The binder covered a mostly helical surface of the YtzH-like protein from Bacillaceae, together with the protein's amino terminus and a short loop. Leucine, isoleucine and methionine side chains lay there among polar and charged ones.

The target had this sequence: MSLSVENQLSLLRDILSEHCESCCGSKSECEQISRLARSILSNKSTDQQELLALLPGIHSYSSAGEKAADINAHITSNREQLEDWVETINSFQG

The starting design, an 86-residue minibinder, had this one: QSDPEILKSWVIEIMGEMIPGFGEKSLSKRELANLERAVEIGLNESPEKALNFLKSMAEKTGDELYKVIAAYFRLAHSYFKKLKAQ

Folding the sequences together gives this model.
């Protein structure tokens, strides 16, 4: 089964939403966010400028999370940004 | 092929699309059994209860793979529901 950009975006939104709602997560989830962000950015069929503009920031967040000494503190300190990203992604999906 | 086997297979296949080399053999016997139980809960009760089960297994066992499985389970379940609605 091949994952569409829409499905990858849904996975990304779901993980980010769990992080901002619970303020708890894991480095493994940050690894998945990084994979999803890179995959969506590399997809040549995606030309949504608002999406392309926010993915580098999401990748920076998840990359820092992979290396965080305290992943939950990292998530908590980024909560407002996470909420904004989730809201923006939801607007793309209707 | 039964609905539980279909949903289980889709969770694993979707994970394999994003995680290089991942397949059913990547799961321990206990991890696979817990995925199968989450599948049954998701089909017979609710997807939310299935996700809560997987998250509790991560906390109880310290195996963070269950949190990753939970993320992919949500997508696989939504696909399954869309397919059955057609």
């Amino acid at each position: 089964m091949s994952l569409s950009v829409e499905n990858q975006l849904s996975l990304l939104r779901d993980i980010l939403s769990e992080h901002c709602e619970s303020c708890c997560g894991s480095k493994s989830e940050c690894e998945q966010i990084s994979r999803l962000a890179r995959s969506i950015l590399s997809n040549k069929s995606t030309d949504q400028q608002e999406l392309l503009a926010l993915l580098p920031g999401i990748h920076s967040y998840s990359s820092a999370g992979e290396k965080a000494a305290d992943i939950n503190a990292h998530i908590t300190s980024n909560r407002e940004q996470l909420e904004d990203w989730v809201e923006t992604i939801n607007s793309f999906q209707g | 092929q039964s609905d539980p086997e279909i949903l289980k297979s889709w969770v694993i296949e979707i994970m394999g699309e994003m995680i290089p080399g991942f397949g059913e053999k990547s799961l321990s016997k206990r991890e696979l059994a817990n995925l199968e139980r989450a599948v049954e809960i998701g089909l017979n009760e609710s997807p939310e209860k299935a996700l809560n089960f997987l998250k509790s297994m991560a906390e109880k066992t310290g195996d963070e793979l269950y949190k990753v499985i939970a993320a992919y389970f949500r997508l696989a379940h939504s696909y399954f529901k869309k397919l059955k609605a057609q």

The binder met the target mainly through its first and fourth helices. Every structure and outcome described here was computed, and none was measured. Each trial made one replacement in the current lead, the best design up to that point, and was judged against it.

The first trial made Leu75Phe in the binder's fourth helix, where the leucine had rested against target Asn7 and Leu11. Computationally, the variant bound far less favorably than the starting design. It could not be placed reliably on the target, perhaps because a broad, rigid ring did not fit the space that leucine had filled.

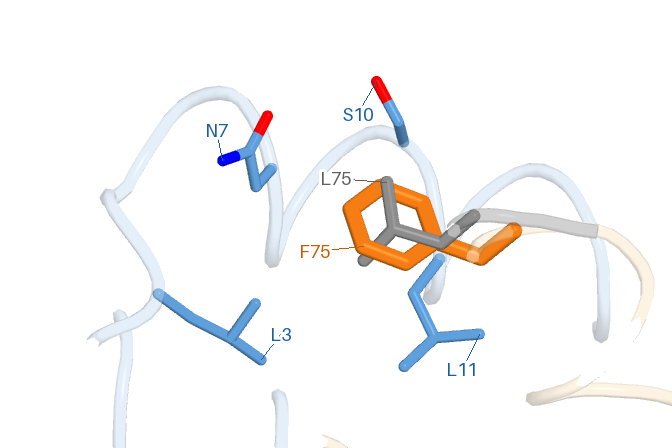
Leu75Phe is shown with the old side chain in gray, the new one in orange, and target Leu3, Asn7, Ser10 and Leu11 in blue. In every panel, a dashed line is a polar contact in that particular model; some don't hold up in repeat predictions, and the text doesn't count them.

Met18Leu changed a first-helix residue that lay against target Leu3, Gln8, Arg35 and Leu36. The predicted interface was less stable, and no dependable binding arrangement emerged. Since leucine is also hydrophobic, the site probably depended on methionine's length and unbranched flexibility.

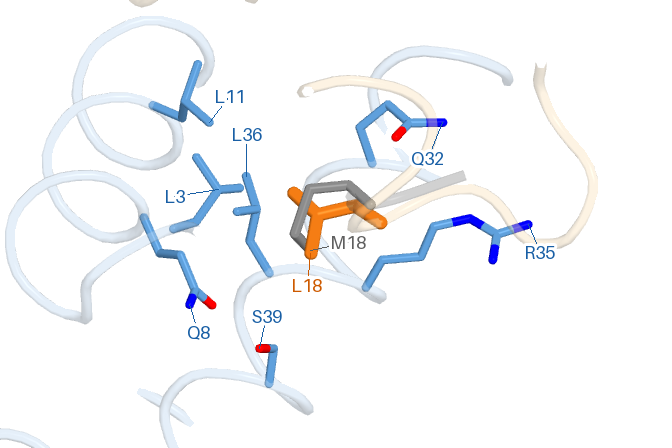
Met18Leu is shown among target Leu3, Gln8, Arg35 and Leu36.

Leu75Ile returned to the binder leucine beside target Asn7 and Leu11. Predicted affinity fell, and the binder's position became uncertain. Isoleucine has the same volume but branches closer to the backbone, which suggested that shape mattered here as well as size.

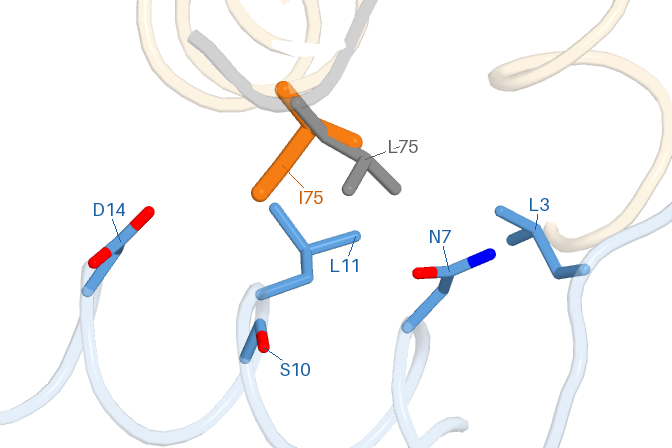
Leu75Ile appears with target Leu3, Asn7, Ser10, Leu11 and Asp14.

Val68His replaced a fourth-helix valine that sat against target Ser28 and Gln32. Binding was expected to weaken greatly. No trustworthy contacts could be assigned, but a larger, polar ring may have crowded a place where the two proteins approached closely.

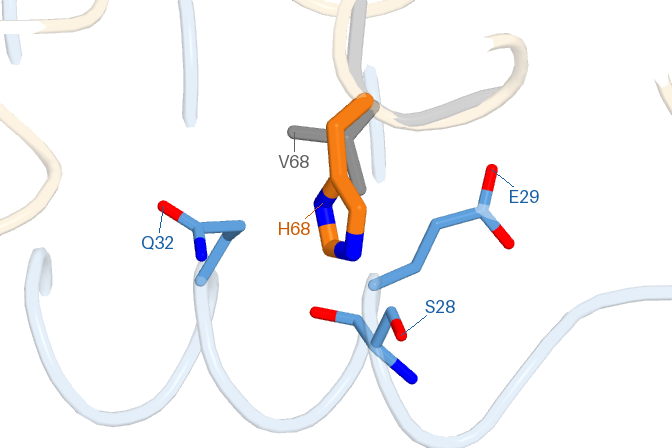
Val68His, laid onto the earlier design's pose, is shown beside target Ser28, Glu29 and Gln32.

Glu13Met altered a first-helix glutamate that only grazed target Met1. It was likely a large setback, leaving the complex without a well-defined arrangement. So slight an original contact did not explain the size of the effect.

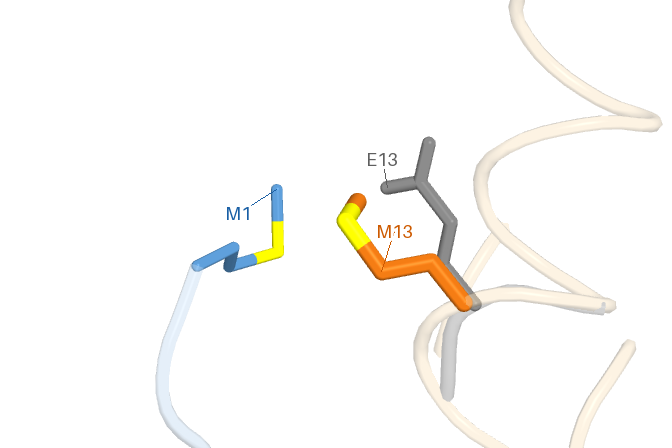
Glu13Met is shown next to target Met1.

Ile19Asn fell in the loop after the binder's first helix, where isoleucine had leaned on target Gln32. In the calculations, this variant bound far more favorably than the starting design, and it became the current lead. Asn19 formed hydrogen bonds to target Gln32 and Arg35, and the backbone of binder Met18 gained another to Arg35. A short amide apparently satisfied polar groups that a hydrocarbon could only cover.

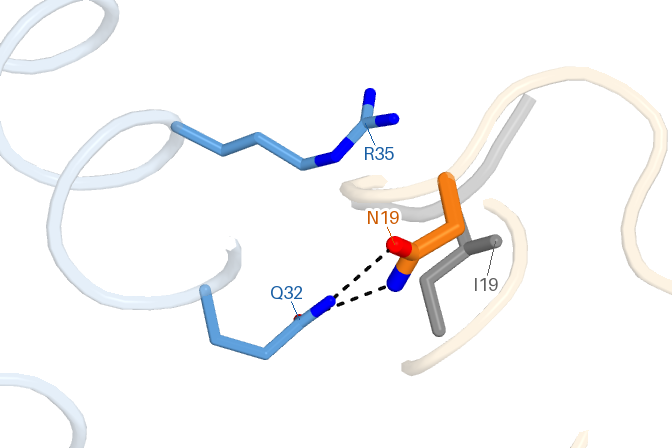
Ile19Asn appears with target Gln32 and Arg35.

With Asn19 carried forward, Leu75Trp again changed the residue touching target Asn7 and Leu11. The modelled interface was much less stable. Tryptophan lay against target Leu3 and Asn7, leaving Leu11. Binder Glu17 gained a hydrogen bond to the backbone of target Leu3 but lost contact with Met1, while binder Arg74 lost a salt bridge to target Asp14 and binder Tyr79 a hydrogen bond to Asn7. The bulky ring seemed to fit only by displacing its neighbors.

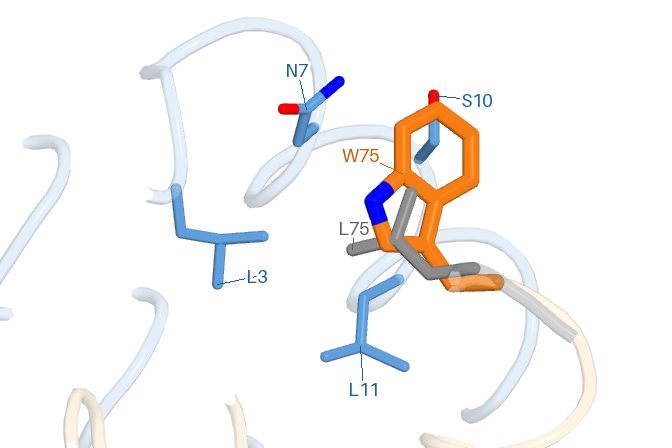
Leu75Trp is shown with target Leu3, Asn7, Ser10 and Leu11.

Met18Asp replaced the methionine that touched target Leu3, Gln8, Arg35 and Leu36 and whose backbone now bonded to Arg35. A great deal of predicted affinity was lost, and the binder found no clear seat. A short, charged side chain would be expected to give up the nonpolar contacts and pay a penalty for shedding water beside the target's leucines.

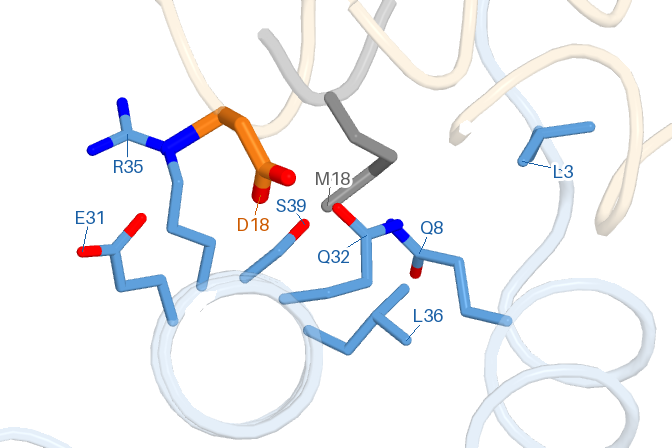
Met18Asp is drawn among target Leu3, Gln8, Arg35 and Leu36.

Asn19Glu exchanged the loop amide that bonded to target Gln32 and Arg35 for a longer, acidic side chain. The prediction was for much weaker binding, with no reliable placement of the binder. Although glutamate might have paired with the arginine, the site seemed to prefer asparagine's shorter reach and its ability both to donate and to accept hydrogen bonds.

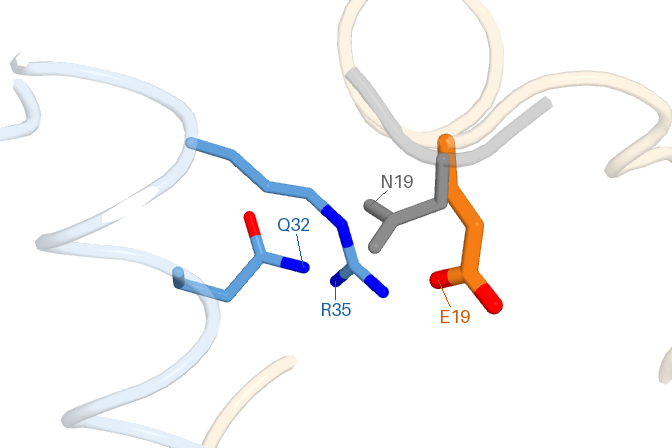
Asn19Glu is shown beside target Gln32 and Arg35.

Leu75Tyr put a phenol in place of the leucine against target Asn7 and Leu11. This was likely a major step backward. Tyrosine touched target Ser10 and Leu11 but not Asn7, and binder Glu17 parted from target Met1. As with the other rings tried here, its shape probably could not reproduce leucine's fit.

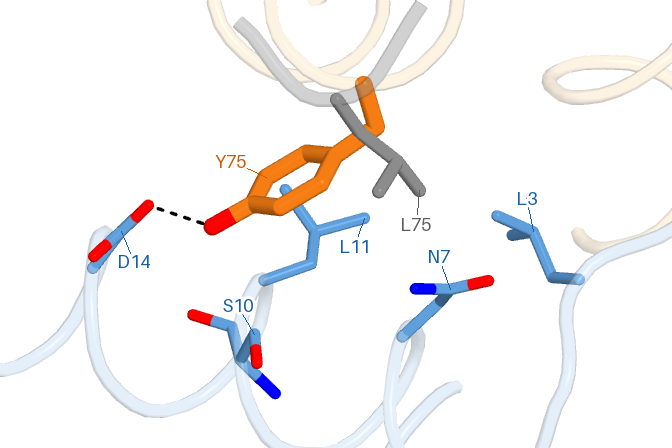
Leu75Tyr appears with target Leu3, Asn7, Ser10, Leu11 and Asp14.

Ala71Ser added a hydroxyl to a small fourth-helix residue that abutted target Ile15. The variant was computed to bind less favorably than the current lead. Serine kept the contact with Ile15, but the salt bridge from binder Arg74 to target Asp14 disappeared. A polar group against a hydrocarbon surface may have been costly, as may serine's weaker tendency to form a helix.

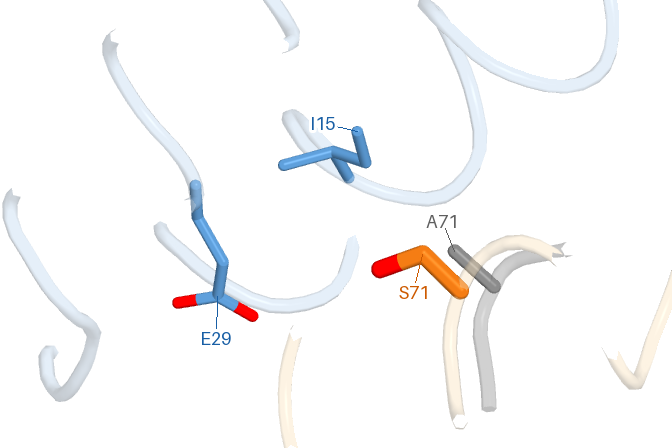
Ala71Ser is shown with target Ile15 and Glu29.

Met18Gly removed the side chain that reached target Leu3, Gln8, Arg35 and Leu36. The interface was predicted to be far less stable, and its geometry was left unresolved. Glycine presumably left a hollow and loosened the end of the helix, consistent with a need for methionine's long, nonpolar chain.

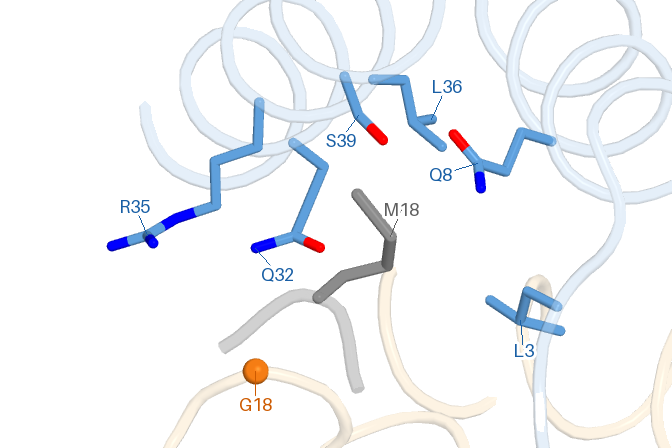
Met18Gly, laid onto the earlier design's pose, appears among target Leu3, Gln8, Arg35 and Leu36.

Ser78Arg changed a fourth-helix serine that had made no lasting contact with the target. Predicted affinity rose greatly, and the design with Asn19 and Arg78 became the current lead. Arginine formed a hydrogen bond to target Ser10 and a salt bridge to Asp14, against which binder Arg74 now also rested. Binder Glu17 and Lys67 gained hydrogen bonds to the target backbone at Leu3 and Gly25, respectively, though Glu17 lost touch with Met1. The long, positive side chain probably reached partners too distant for serine.

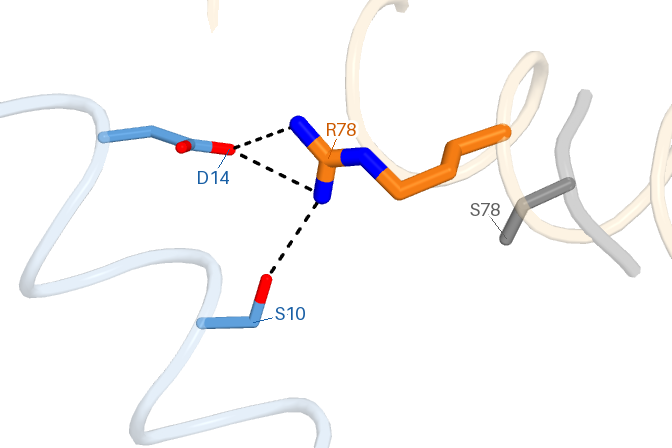
Ser78Arg is shown with target Ser10 and Asp14.

Glu17Leu replaced the first-helix glutamate that now lay along target Ser2 and Leu3 and bonded to the backbone of Leu3. Binding was expected to be much weaker, and no convincing complex was obtained. A leucine side chain cannot accept that hydrogen bond, which may have helped to secure the target's amino-terminal segment.

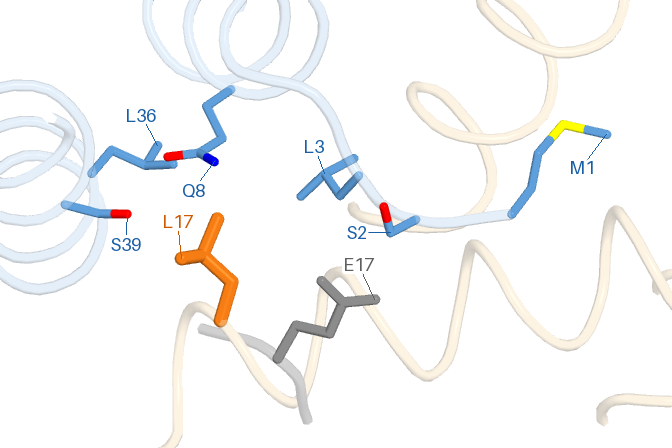
Glu17Leu is drawn near target Met1, Ser2 and Leu3.

Tyr79Glu altered a fourth-helix tyrosine whose only contact in the current lead was with target Met1. It was likely an improvement, and Glu79 was carried forward with Asn19 and Arg78. Glutamate kept the Met1 contact and formed a hydrogen bond to target Asn7, as tyrosine had in the starting design. The more flexible side chain may have met that amide more easily in the adjusted interface.

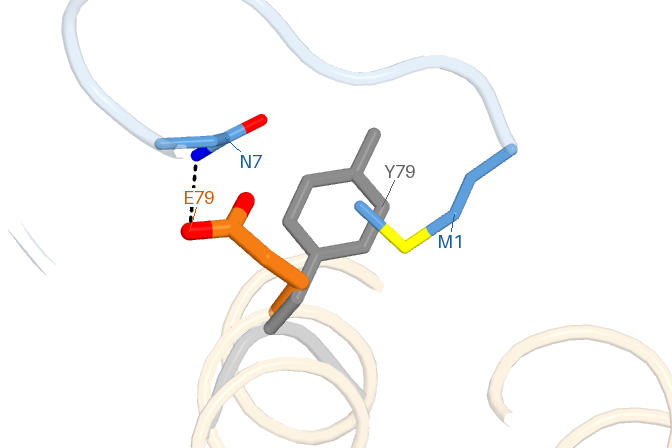
Tyr79Glu appears beside target Met1 and Asn7.

Glu64Asp shortened a fourth-helix residue that touched target Ser26 and formed a hydrogen bond to Ser28. Computationally, the variant bound about as well as the current lead, which was retained. Aspartate stayed against Ser26 without the hydrogen bond, suggesting that this bond contributed little, perhaps because water could take its place.

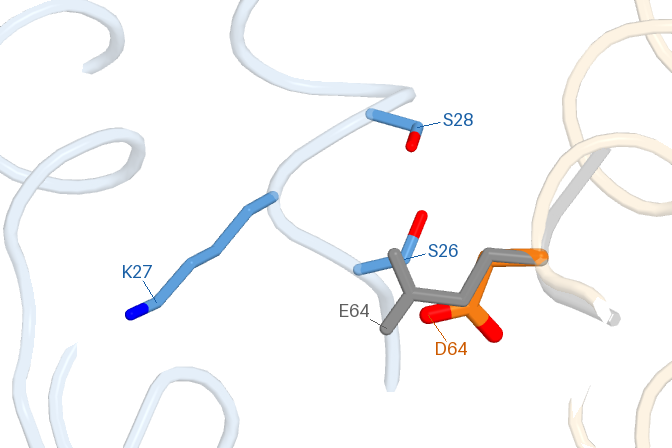
Glu64Asp is shown with target Ser26, Lys27 and Ser28.

Asn19Tyr introduced a ring where the binder's asparagine had bonded to target Gln32 and Arg35. The modelled interface was less stable. Tyrosine lay against Arg35 and made neither hydrogen bond. Binder Met18 gained a contact with target Ser39, but binder Glu64, Lys67 and Val68 lost theirs with target Ser26, Glu29 and Ser28, respectively. The ring seemed both to forfeit the amide's pairing and to shift the nearby end of the fourth helix.

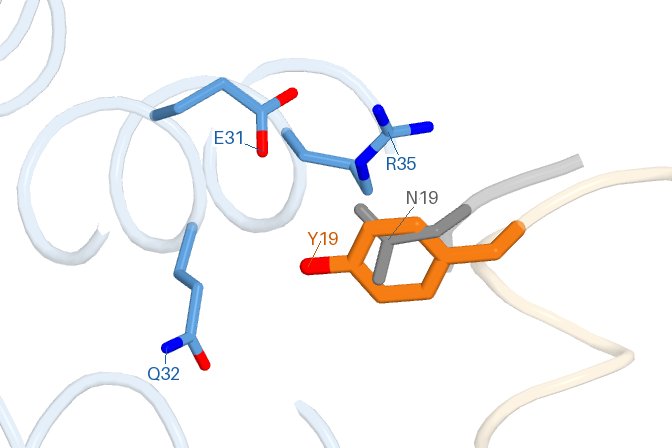
Asn19Tyr appears with target Glu31, Gln32 and Arg35.

The best design overall carried Ile19Asn, Ser78Arg and Tyr79Glu. It ranked far above the starting design, and its interface was predicted with confidence.

Its sequence was: QSDPEILKSWVIEIMGEMNPGFGEKSLSKRELANLERAVEIGLNESPEKALNFLKSMAEKTGDELYKVIAAYFRLAHREFKKLKAQ

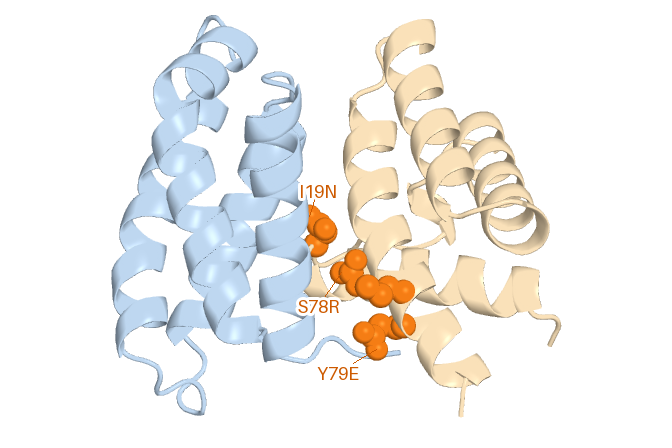
The whole final complex is shown with the target in pale blue, the binder in pale orange, and the side chains that differ from the start as orange spheres.

Taken together, the predictions favored a binder with closely fitted nonpolar side chains at the center of the interface. These were a flexible methionine at binder position 18 against target Leu3 and Leu36, a leucine at 75 against target Asn7 and Leu11, an alanine at 71 against target Ile15, and a compact valine at 68 against target Ser28 and Gln32. Binder Trp10, Ile14 and Tyr72 also lined the interface, and Lys55 paired with target Glu18, but none of these was varied.

Around that center, the predictions favored polar side chains of suitable reach: asparagine at binder position 19 for target Gln32 and Arg35, arginine at 78 for target Ser10 and Asp14 despite the like charge of nearby Arg13, and glutamates at 17 and 79 for the target's Leu3 backbone and Asn7. They also favored keeping binder Glu13, which bonded to the backbone of target Met1 in the final complex, whereas position 64 accepted either acidic residue. They disfavored aromatic rings or isoleucine at 75, shorter side chains at 18, histidine at 68, serine at 71, bulkier or acidic residues at 19, and nonpolar substitutes for the glutamates at 13 and 17.